The binder covers a face of the target built mostly from β-strands, with one exposed strand edge, a greasy patch beside it, and charged side chains around the rim. The target is the ribosomal-protein-alanine acetyltransferase of Arenicella, an enzyme that acetylates a ribosomal protein; the chain shown may be one domain of it.

Target sequence: MSSALQQMILDQGIELRDMQDADLAAVLQIEQAAQMSPWGRLSFEEALTSDYVCRVLCCQRQVLAYHICSSVLDEVQILNVVVAPTAQGVGLGHRLLHDVLELAAARACNTLFLEVRLSNQKAQNLYRQWQFEQIAVRKHYYSTPHGDREDALIFVRRIVD

The binder is a 63-residue miniprotein.

Starting binder: MTDAELFRKNAPAIKAFYRENGIVFLSPAYDLDYPPEEDSDELAARQYRLFLAIYFGRLRASQ

Folding the sequences together gives this model.
């Protein structure tokens, strides 16, 4: 854990803003460090030129976390939610999900969907705290570093009212 | 066509898609092999939109 980074976040605060082309080098480094099956640069470039909502959390111009979502009709799909390994444990995942829920409200969406690796218990716990529920499993969906595959869990949150 | 009508028209194909792709539901509320006791347009439409989200999902969330 980086206690200097943790203190800087406490002292300086976190900025939430739209992701830009200039962020991609930092985003790609975080993606490769944090994900077992990282997106490539082309995927982020396509997201930035699409209808997707791409947002970053920064401290003093350092990108620490980001999300990418799409919304169609009354539904949001969470396509990517990532916190840099060095910035985990200080509530940035909660800040990202708060922004996603605000997006859903602003667009009158009543349902959010995501998929997550079986092995990613930390992310699963975060999603459950945000009232997502696991509704299904995709058997053997994700590749692992060991040459086998692991299940994906499908999580849904419905916003009633 | 409404989402409810599309779901009912396509239910066998949706079931086949889930089976072929190893998608297994944990809750009877979403599992097409255990339909709810009450059939409603609202529920059918919800099932169709869930199918579309699963079918057209392009990327995976993780942390």
């Amino acid at each position: 854990m980086s206690s200097a980074l943790q203190q800087m976040i406490l002292d300086q605060g976190i900025e939430l803003r739209d992701m830009q082309d200039a962020d991609l080098a930092a985003v790609l480094q975080i993606e490769q460090a944090a994900q077992m099956s990282p997106w490539g640069r082309l995927s982020f470039e396509e997201a930035l030129t699409s209808d997707y909502v791409c947002r970053v959390l920064c401290c003093q111009r350092q990108v620490l976390a980001y999300h990418i979502c799409s919304s169609v009709l009354d539904e949001v799909q969470i396509l990517n939610v990532v916190v840099a390994p060095t910035a985990q444990g200080v509530g940035l995942g909660h800040r990202l999900l708060h922004d996603v829920l605000e997006l859903a409200a602003a667009r009158a969406c009543n349902t959010l969907f995501l998929e997550v690796r079986l092995s990613n218990q930390k992310a699963q716990n975060l999603y459950r705290q945000w009232q997502f529920e696991q509704i299904a499993v995709r058997k053997h969906y994700y590749s692992t570093p060991h040459g086998d595959r692991e299940d994906a869990l499908i999580f849904v949150r419905r916003i009633v009212d | 066509m409404t989402d409810a009508e599309l779901f009912r028209k396509n239910a066998p194909a949706i079931k086949a898609f889930y089976r072929e792709n190893g998608i297994v539901f944990l809750s009877p509320a979403y599992d097409l092999d255990y339909p709810p006791e009450e059939d409603s347009d609202e529920l059918a439409a919800r099932q169709y939109r869930l199918f579309l989200a699963i079918y057209f999902g392009r990327l995976r969330a993780s942390q």

Every effect reported here rests on an interface score from a structure prediction model, so structures and outcomes alike are computed, not measured.

In the starting pose, binder residues 22 to 26 run along the target strand that holds Ile135 to Lys139, pairing backbone to backbone. The binder's second helix lays Leu50, Ala53 and Ile54 near the target's Phe113, Ile135 and Ile154, while its Arg49 pairs with the target's Glu75. The C-terminal loop reaches toward the target's Trp39 and Leu79. This is the first working design.

The first variant carries Arg58→His, in the loop after helix 2. The arginine has no steady contact with the target. Change at position 58 of the binder: predicted to strengthen binding to the target. The pose shifts, and His58 comes just within reach of the target's Arg138 and Tyr141. Nearby, the backbone of Gly57 hydrogen-bonds to Tyr141 and Ala61 rests against the same ring, while Leu59 loses Leu79. The gain probably comes from this resettled loop more than from the histidine's own slight contacts. Arg58→His enters the working design.

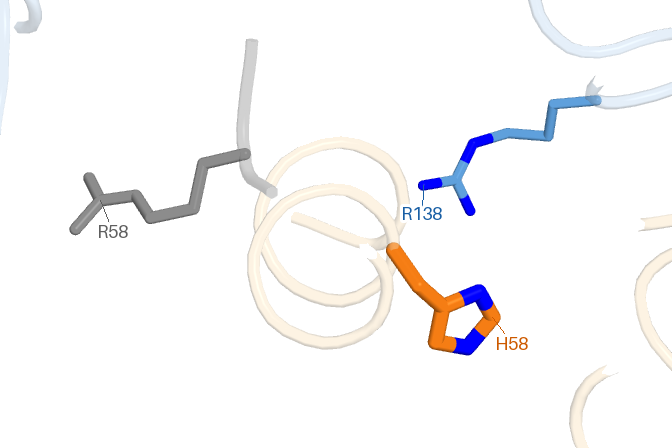
Close-up of Arg58→His near the target's Arg138, with the old binder laid onto the new pose; the old side chain is gray, the new one orange and the target's residues blue. In every panel, a dashed line is a polar contact in that particular model; the discussion ignores those that don't recur across predictions.

The next variant combines Gly22→Leu/Arg49→Lys. Gly22, in the loop before the binder's strand, pairs backbone to backbone with the target's Lys139; Arg49, on helix 2, now forms a salt bridge with the target's Asp74. Per the model, the pair probably leaves recognition of the target intact. Leu22 keeps the backbone pairing and adds side-chain contact with Lys139, and Lys49 keeps the salt bridge. Lysine carries the same positive charge as arginine, which likely explains why little changes at 49. The working design stays as it was.

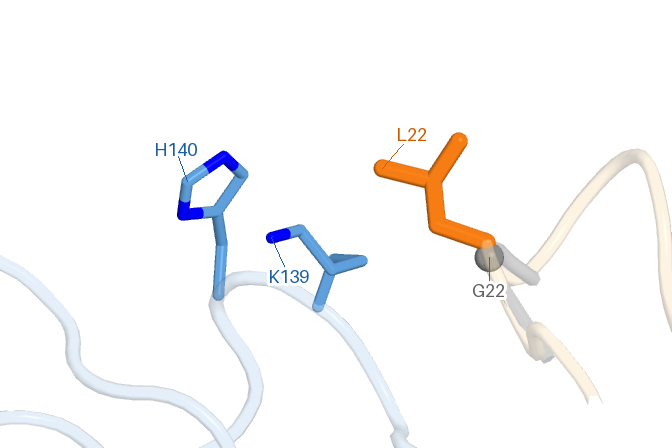
Close-up of Gly22→Leu beside the target's Lys139 and His140.

Three helix 2 positions change together in Arg46→Glu/Leu50→His/Ile54→Leu. Arg46 lies against the target's Arg158, like charge near like; Leu50 sits on Phe113 and Ile135; Ile54 touches Phe113 and Ile154, and its backbone hydrogen-bonds to Arg138. With all three in place, binding to the target is predicted to be weaker than for the working design. Glu46 gains a salt bridge with Arg158, and Leu54 keeps everything Ile54 had. His50 hydrogen-bonds to Glu75 but gives up Phe113. A polar ring in a greasy spot is a plausible cost, though the variant does not isolate it. The working design is unchanged.

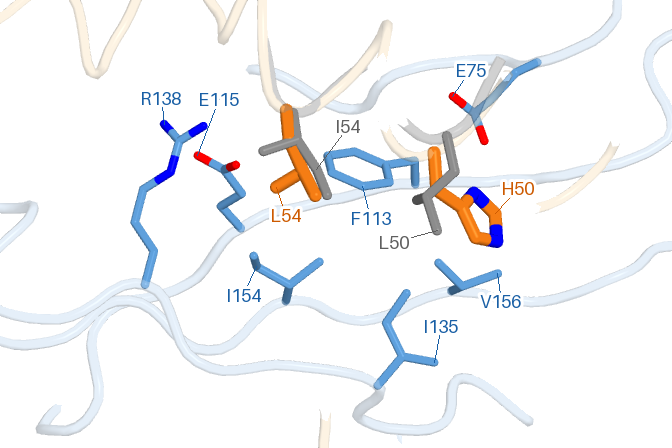
Close-up of Leu50→His and Ile54→Leu, with the target's Glu75, Phe113, Ile135, Ile154 and neighboring residues.

Next comes Phe25→Gln/Arg49→Lys/Phe56→Leu. Phe25, on the binder's strand, covers the target's Ala136; Arg49 holds Asp74; Phe56, late in helix 2, only grazes Val72 and Gln77. What this trio does to binding, by prediction, is weaken it severely. The model no longer settles on a trustworthy interface, so there are no new contacts to read. Since Arg49→Lys sits in an earlier variant predicted to hold level, suspicion falls more on the other two changes, perhaps on the loss of a greasy ring at 25. None of the three is kept.

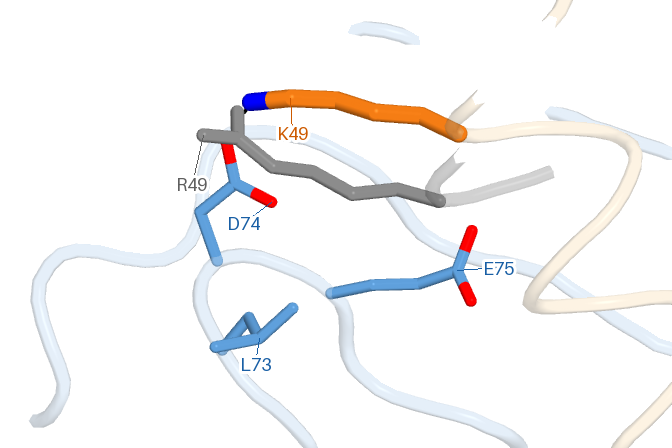
Close-up of Arg49→Lys near the target's Leu73, Asp74 and Glu75.

The variant Asp3→Glu/Arg49→His follows. Asp3, on helix 1, has no steady partner on the target; Arg49 has its salt bridge with Asp74. With both in place, the binder is predicted to match the working design. Glu3 just reaches the target's Leu73, while His49 rests on Leu73 and hydrogen-bonds to Asp74. Keeping a polar link to Asp74 may be enough at this position. The working design remains in force.

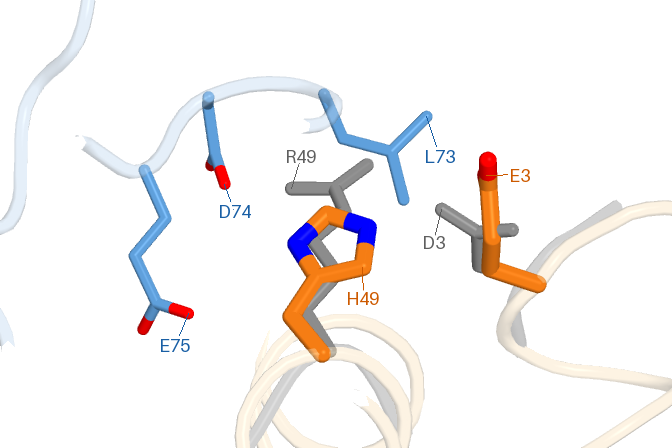
Close-up of Arg49→His and Asp3→Glu near the target's Leu73, Asp74 and Glu75.

Gly22→Trp is made alone. The glycine offers only its backbone, paired with that of the target's Lys139. If this change were made, binding of the binder to the target would probably be compromised. Trp22 keeps the backbone pairing and lays its ring against Lys139, so the contacts alone do not explain the drop; a bulky side chain where there was none may carry a cost they do not show. Gly22 stays.

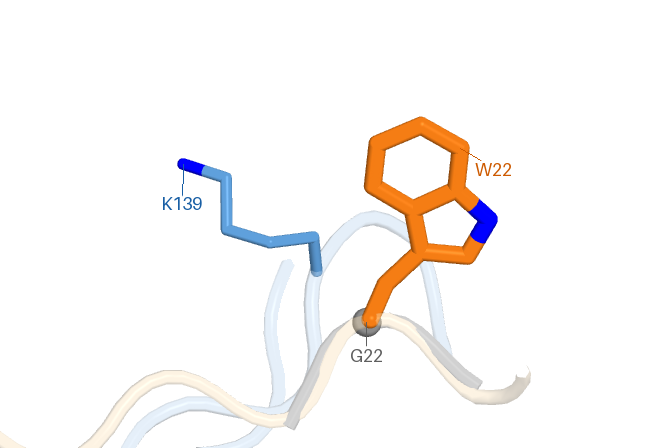
Close-up of Gly22→Trp beside the target's Lys139.

The next variant pairs Phe56→Leu/Ala61→Pro. Phe56 still only grazes Val72 and Gln77, and Ala61, in the C-terminal loop, lies against the target's Tyr141. Paired change in helix 2 and the C-terminal loop of the binder: predicted to strengthen binding to the target. Leu56 and Pro61 touch the same residues as before. The new contacts lie next door: the binder's Arg60 hydrogen-bonds to Tyr52 and rests on it, and Ser62 meets Leu79. Proline stiffens a chain, which may steady this loop, but the two changes are not separated. Both enter the working design.

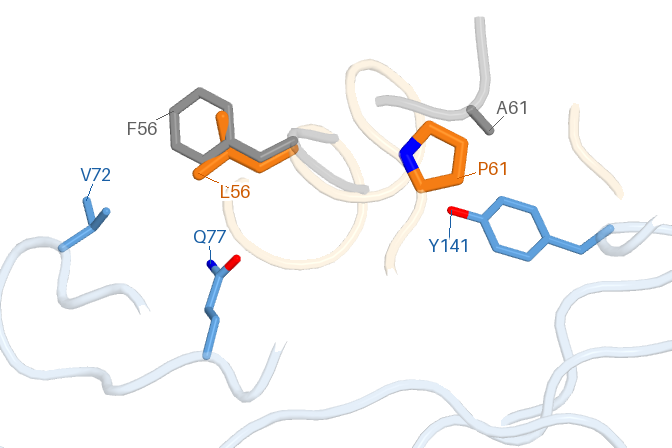
Close-up of Ala61→Pro and Phe56→Leu near the target's Val72, Gln77 and Tyr141.

Now Val24→Arg/Leu26→Tyr/His58→Arg. Val24 pairs backbone to backbone with the target's Val137; Leu26 does the same with Ile135 and covers Gln134, Ile135 and Ala136 with its side chain; His58 lightly touches Arg138 and Tyr141. Per the model, the three changes together probably impair recognition of the target, and by a large margin. No dependable interface is predicted, so the contacts cannot say which change matters. Two large side chains arriving in the strand-pairing segment may be hard to fit. The working design is kept.

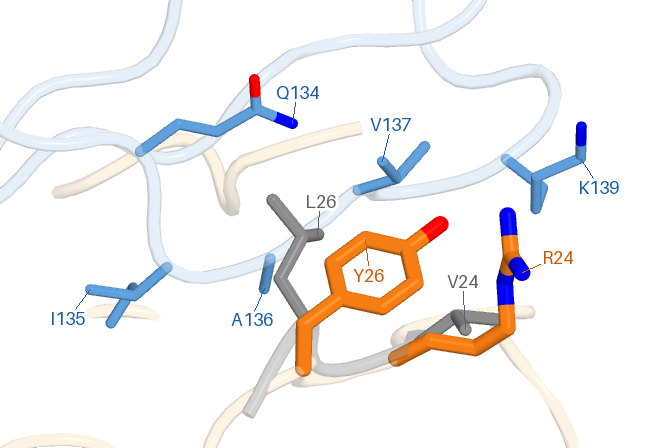
Close-up of Leu26→Tyr and Val24→Arg, the variant laid onto the earlier design's pose, with the target's Gln134, Ile135, Ala136, Val137 and Lys139.

Ile23→Glu/Arg46→Tyr changes one strand and one helix position. Ile23 lies over the target's Arg138, and Arg46 sits close to Arg158 despite the shared charge. With the pair in place, binding to the target is predicted to be far weaker than for the working design. Again the model offers no interface worth reading. Glu23 might have been expected to suit Arg138 by charge, so the result has no clear explanation here. Ile23 and Arg46 stay.

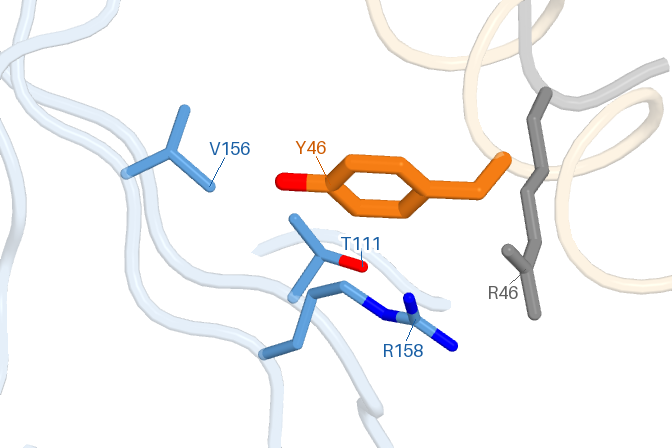
Close-up of Arg46→Tyr near the target's Thr111, Val156 and Arg158.

The following variant is Leu26→Thr/Ser40→Asp/His58→Arg. Leu26 has its backbone pairing with Ile135 and its greasy contacts around it; Ser40, in the loop between the helices, touches nothing steadily; His58 has its faint contacts with Arg138 and Tyr141. What the trio does to binding, by prediction, is strengthen it greatly. The pose shifts. Thr26 keeps the backbone pairing, and its side chain adds a hydrogen bond to the backbone of Ile135. Arg58 forms a salt bridge with the target's Glu46 and hydrogen-bonds to Ser50. Asp40 still meets nothing. Ser27 joins the backbone pairing, while Leu50 and Ile54 lose some contacts. New polar and charged partners at 26 and 58 fit the gain, but it belongs to the three together. All three enter the working design.

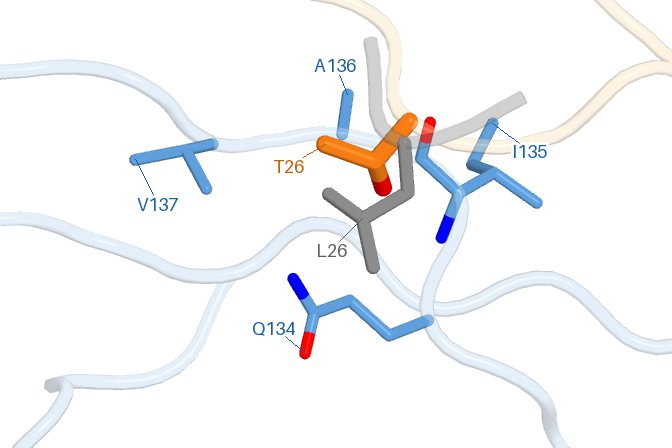
Close-up of Leu26→Thr near the target's Gln134, Ile135, Ala136 and Val137.

Tyr30→Phe/Arg60→Met comes next. Tyr30, in the loop after the strand, covers Ile135 and Val156. Arg60 lies on Tyr141, its side chain hydrogen-bonds to that residue's backbone, and its own backbone hydrogen-bonds to Trp39. With both changes in place, the binder is predicted to underperform the working design by a wide margin. Phe30 keeps Ile135 but loses Val156. Met60 touches Tyr52 instead, and the salt bridge from Arg58 to Glu46 disappears. Methionine cannot replace arginine's hydrogen bonding, a likely part of the loss. Neither change is kept.

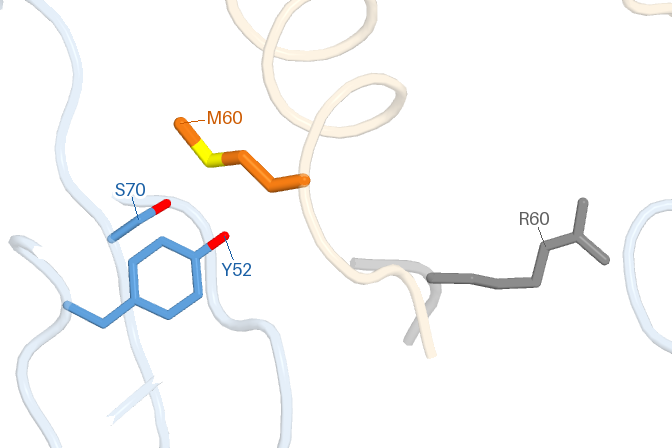
Close-up of Arg60→Met near the target's Tyr52 and Ser70, with the old binder laid onto the new pose.

The variant Ser27→Asp/Arg49→Met/Pro61→Ala follows. Ser27 pairs backbone to backbone with Ile135 and lies against it; Arg49 has its salt bridge with Asp74 and rests on Glu75; Pro61 covers Leu79 and Tyr141. If these changes were made, binding of the binder to the target would probably be badly compromised. Asp27 keeps its pairing but sits near the target's Glu133, Met49 has no charge to offer Asp74, and Ala61 makes thinner contact. Poorer charge matching is a reasonable suspect, with no single change isolated. The working design stands.

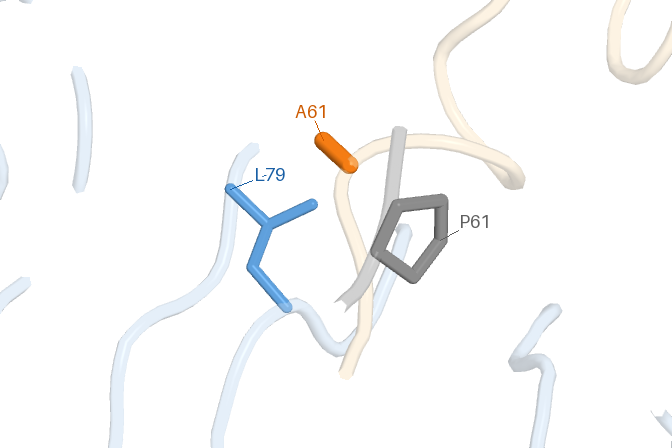
Close-up of Pro61→Ala near the target's Leu79, with the old binder laid onto the new pose.

Phe25→Leu/Arg49→Lys/Arg58→Thr is next. Phe25 now covers both Ile135 and Ala136, Arg49 holds Asp74, and Arg58 holds Glu46 and Ser50. Triple change across strand, helix and loop of the binder: predicted to weaken binding to the target. The pose shifts. Leu25 has only light contact, Lys49 keeps its salt bridge, and Thr58 hydrogen-bonds to Arg138 instead. Leucine is smaller than phenylalanine and threonine has no charge for Glu46, so either could contribute. The working design does not move.

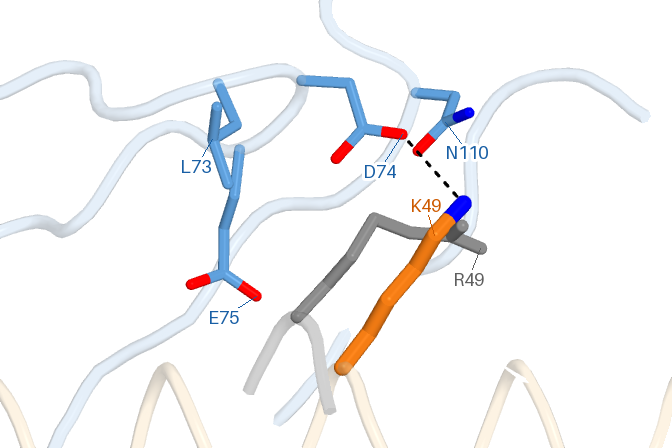
Close-up of Arg49→Lys near the target's Leu73, Asp74, Glu75 and Asn110.

Phe25→Arg stands alone, replacing the ring that covers Ile135 and Ala136. Per the model, this change probably impairs recognition of the target severely. Arg25 has only faint contact with the same two residues, and the binder's Asn21 loses its hydrogen bond to Arg138. A charged side chain is likely a poor match for this greasy spot, and here nothing else has changed. Phe25 stays.

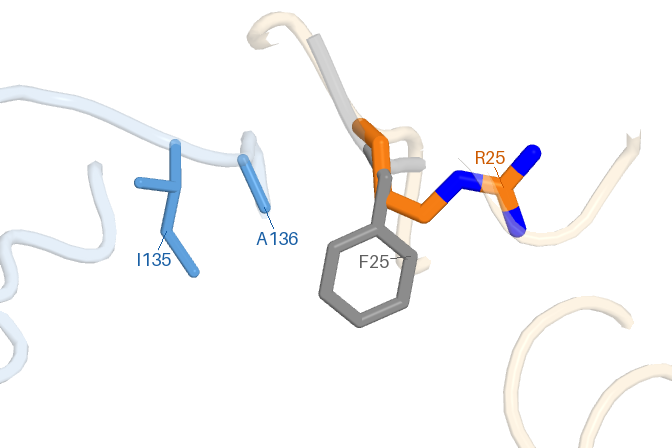
Close-up of Phe25→Arg near the target's Ile135 and Ala136.

Thr26→Leu/Ala29→Glu follows. Thr26 has both its backbone pairing and its side-chain hydrogen bond at Ile135; Ala29, in the same loop, just meets Arg158. With the pair in place, binding to the target is predicted to be weaker than for the working design. Leu26 covers Gln134 and Ile135 and keeps the pairing, but cannot make the side-chain hydrogen bond. Ser27 loses its pairing with Ile135, and Glu29 comes no closer to Arg158. The lost polar contacts fit the drop, though Glu29 may share in it. Thr26 and Ala29 remain.

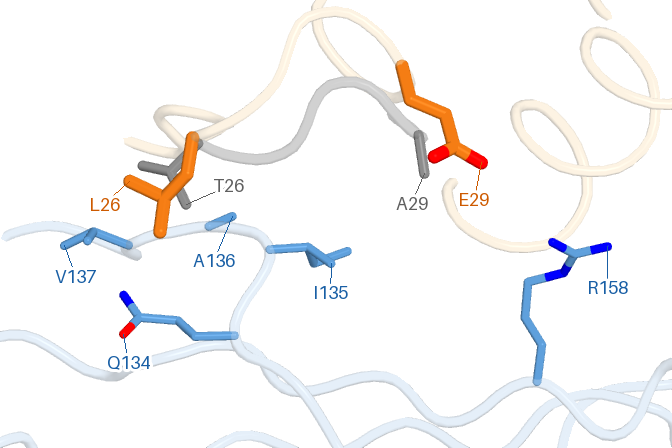
Close-up of Thr26→Leu and Ala29→Glu near the target's Gln134, Ile135, Ala136, Val137 and Arg158.

Arg46→Glu/Leu59→Arg is the next variant. Arg46 still lies against Arg158; Leu59, in the C-terminal loop, nestles among the target's Trp39, Ser43, Glu46, Ala47 and Tyr52. What the pair does to binding, by prediction, is weaken it greatly. Glu46 of the binder gains a salt bridge with Arg158, yet Arg59 has no steady contact at all, and the pose shifts. Losing a greasy side chain from that pocket is the likelier cause. The working design is retained.

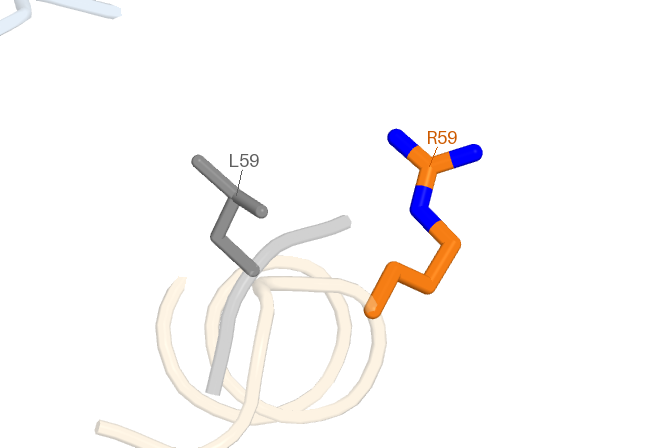
Close-up of Leu59→Arg, with the old binder laid onto the new pose and no target residue close enough to be drawn.

Next is Tyr30→Val/Ser62→His. Tyr30 covers Ile135 and Val156. Ser62 hydrogen-bonds to Glu31 and Asn80 and fits against Gln35 and Trp39. With both in place, the binder is predicted to fall far short of the working design. Val30 only brushes Ile135, and His62 leaves all its old partners for Tyr141 and Tyr142. Both new side chains differ greatly in size from the old ones, which may explain the disruption. Tyr30 and Ser62 stay.

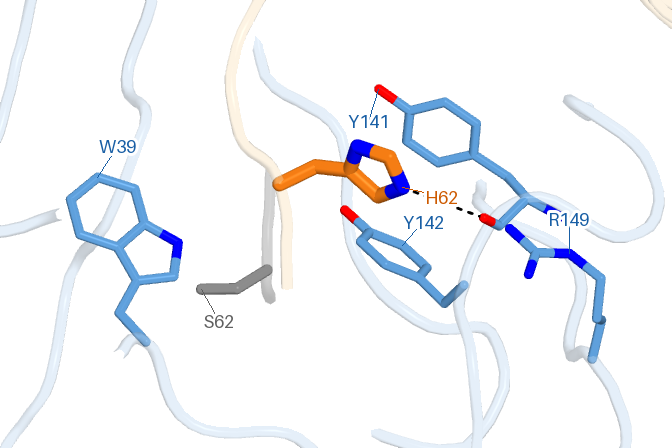
Close-up of Ser62→His near the target's Trp39, Tyr141, Tyr142 and Arg149, with the old binder laid onto the new pose.

Ser27→Gln is made alone, where the serine pairs backbone to backbone with Ile135. If this change were made, binding of the binder to the target would probably be compromised. Gln27 still touches Ile135, and its side chain hydrogen-bonds to the backbone of Gln134, but the backbone pairing is gone. The longer side chain may disturb the close fit of the strands. Ser27 is kept.

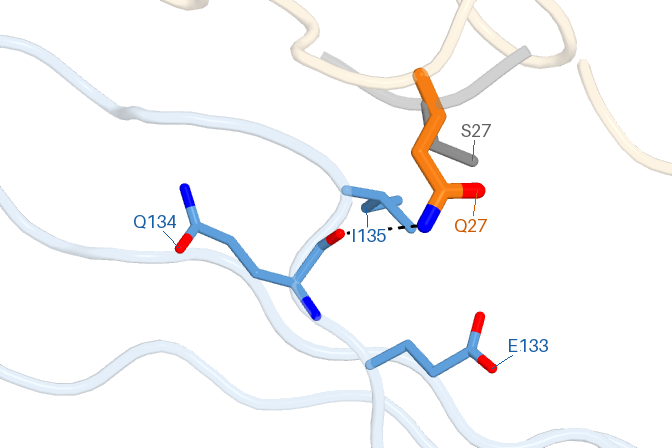
Close-up of Ser27→Gln near the target's Glu133, Gln134 and Ile135.

The best design overall is therefore the variant that brought in Thr26, Asp40 and Arg58. It is predicted to bind far more strongly than the starting binder, from which it differs by Leu26→Thr, Ser40→Asp, Phe56→Leu and Ala61→Pro; position 58 is arginine again.

Final binder: MTDAELFRKNAPAIKAFYRENGIVFTSPAYDLDYPPEEDDDELAARQYRLFLAIYLGRLRPSQ

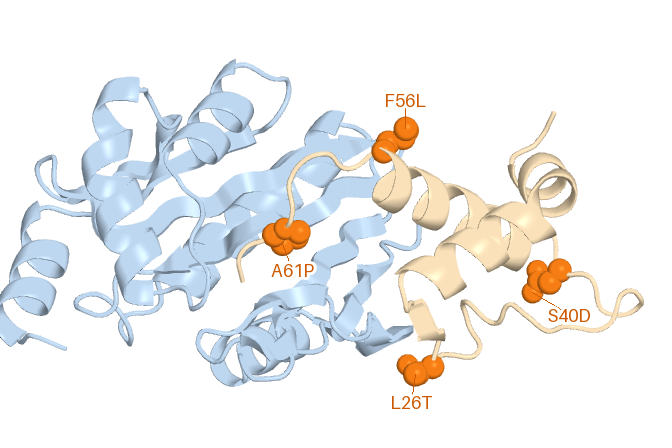
The whole final complex, with the target in pale blue, the binder in pale orange, and the side chains that differ from the start shown as orange spheres.

What the predictions favor is a binder that extends the target's exposed strand and fills the greasy spots beside it. Binder residues 22 to 27 carry the pairing with Ile135, Val137 and Lys139. Position 25 wants a large greasy ring: arginine alone is predicted to be very costly, and glutamine and leucine both appear in losing combinations. Position 26 seems to favor a small side chain that can hydrogen-bond, such as threonine, and 27 favors serine over glutamine. At 22, tryptophan is best avoided, while leucine appears tolerable.

On helix 2, position 49 suits a side chain that can bond to Asp74; lysine and histidine both pass in variants that hold level, while methionine appears only in a losing one. Leucine at 50 looks preferable to histidine, less certainly. At 46, reversing the charge gains a salt bridge with Arg158 but never a better prediction.

In the C-terminal loop, leucine at 59 fills the pocket around Trp39, arginine at 58 can reach Glu46, and arginine at 60, proline at 61 and serine at 62 look worth keeping, as does tyrosine at 30 nearer the strand. Most of these were tested only in company, so they are leads, not settled rules. The general caution is against putting charge into greasy spots or bulk where backbones pair.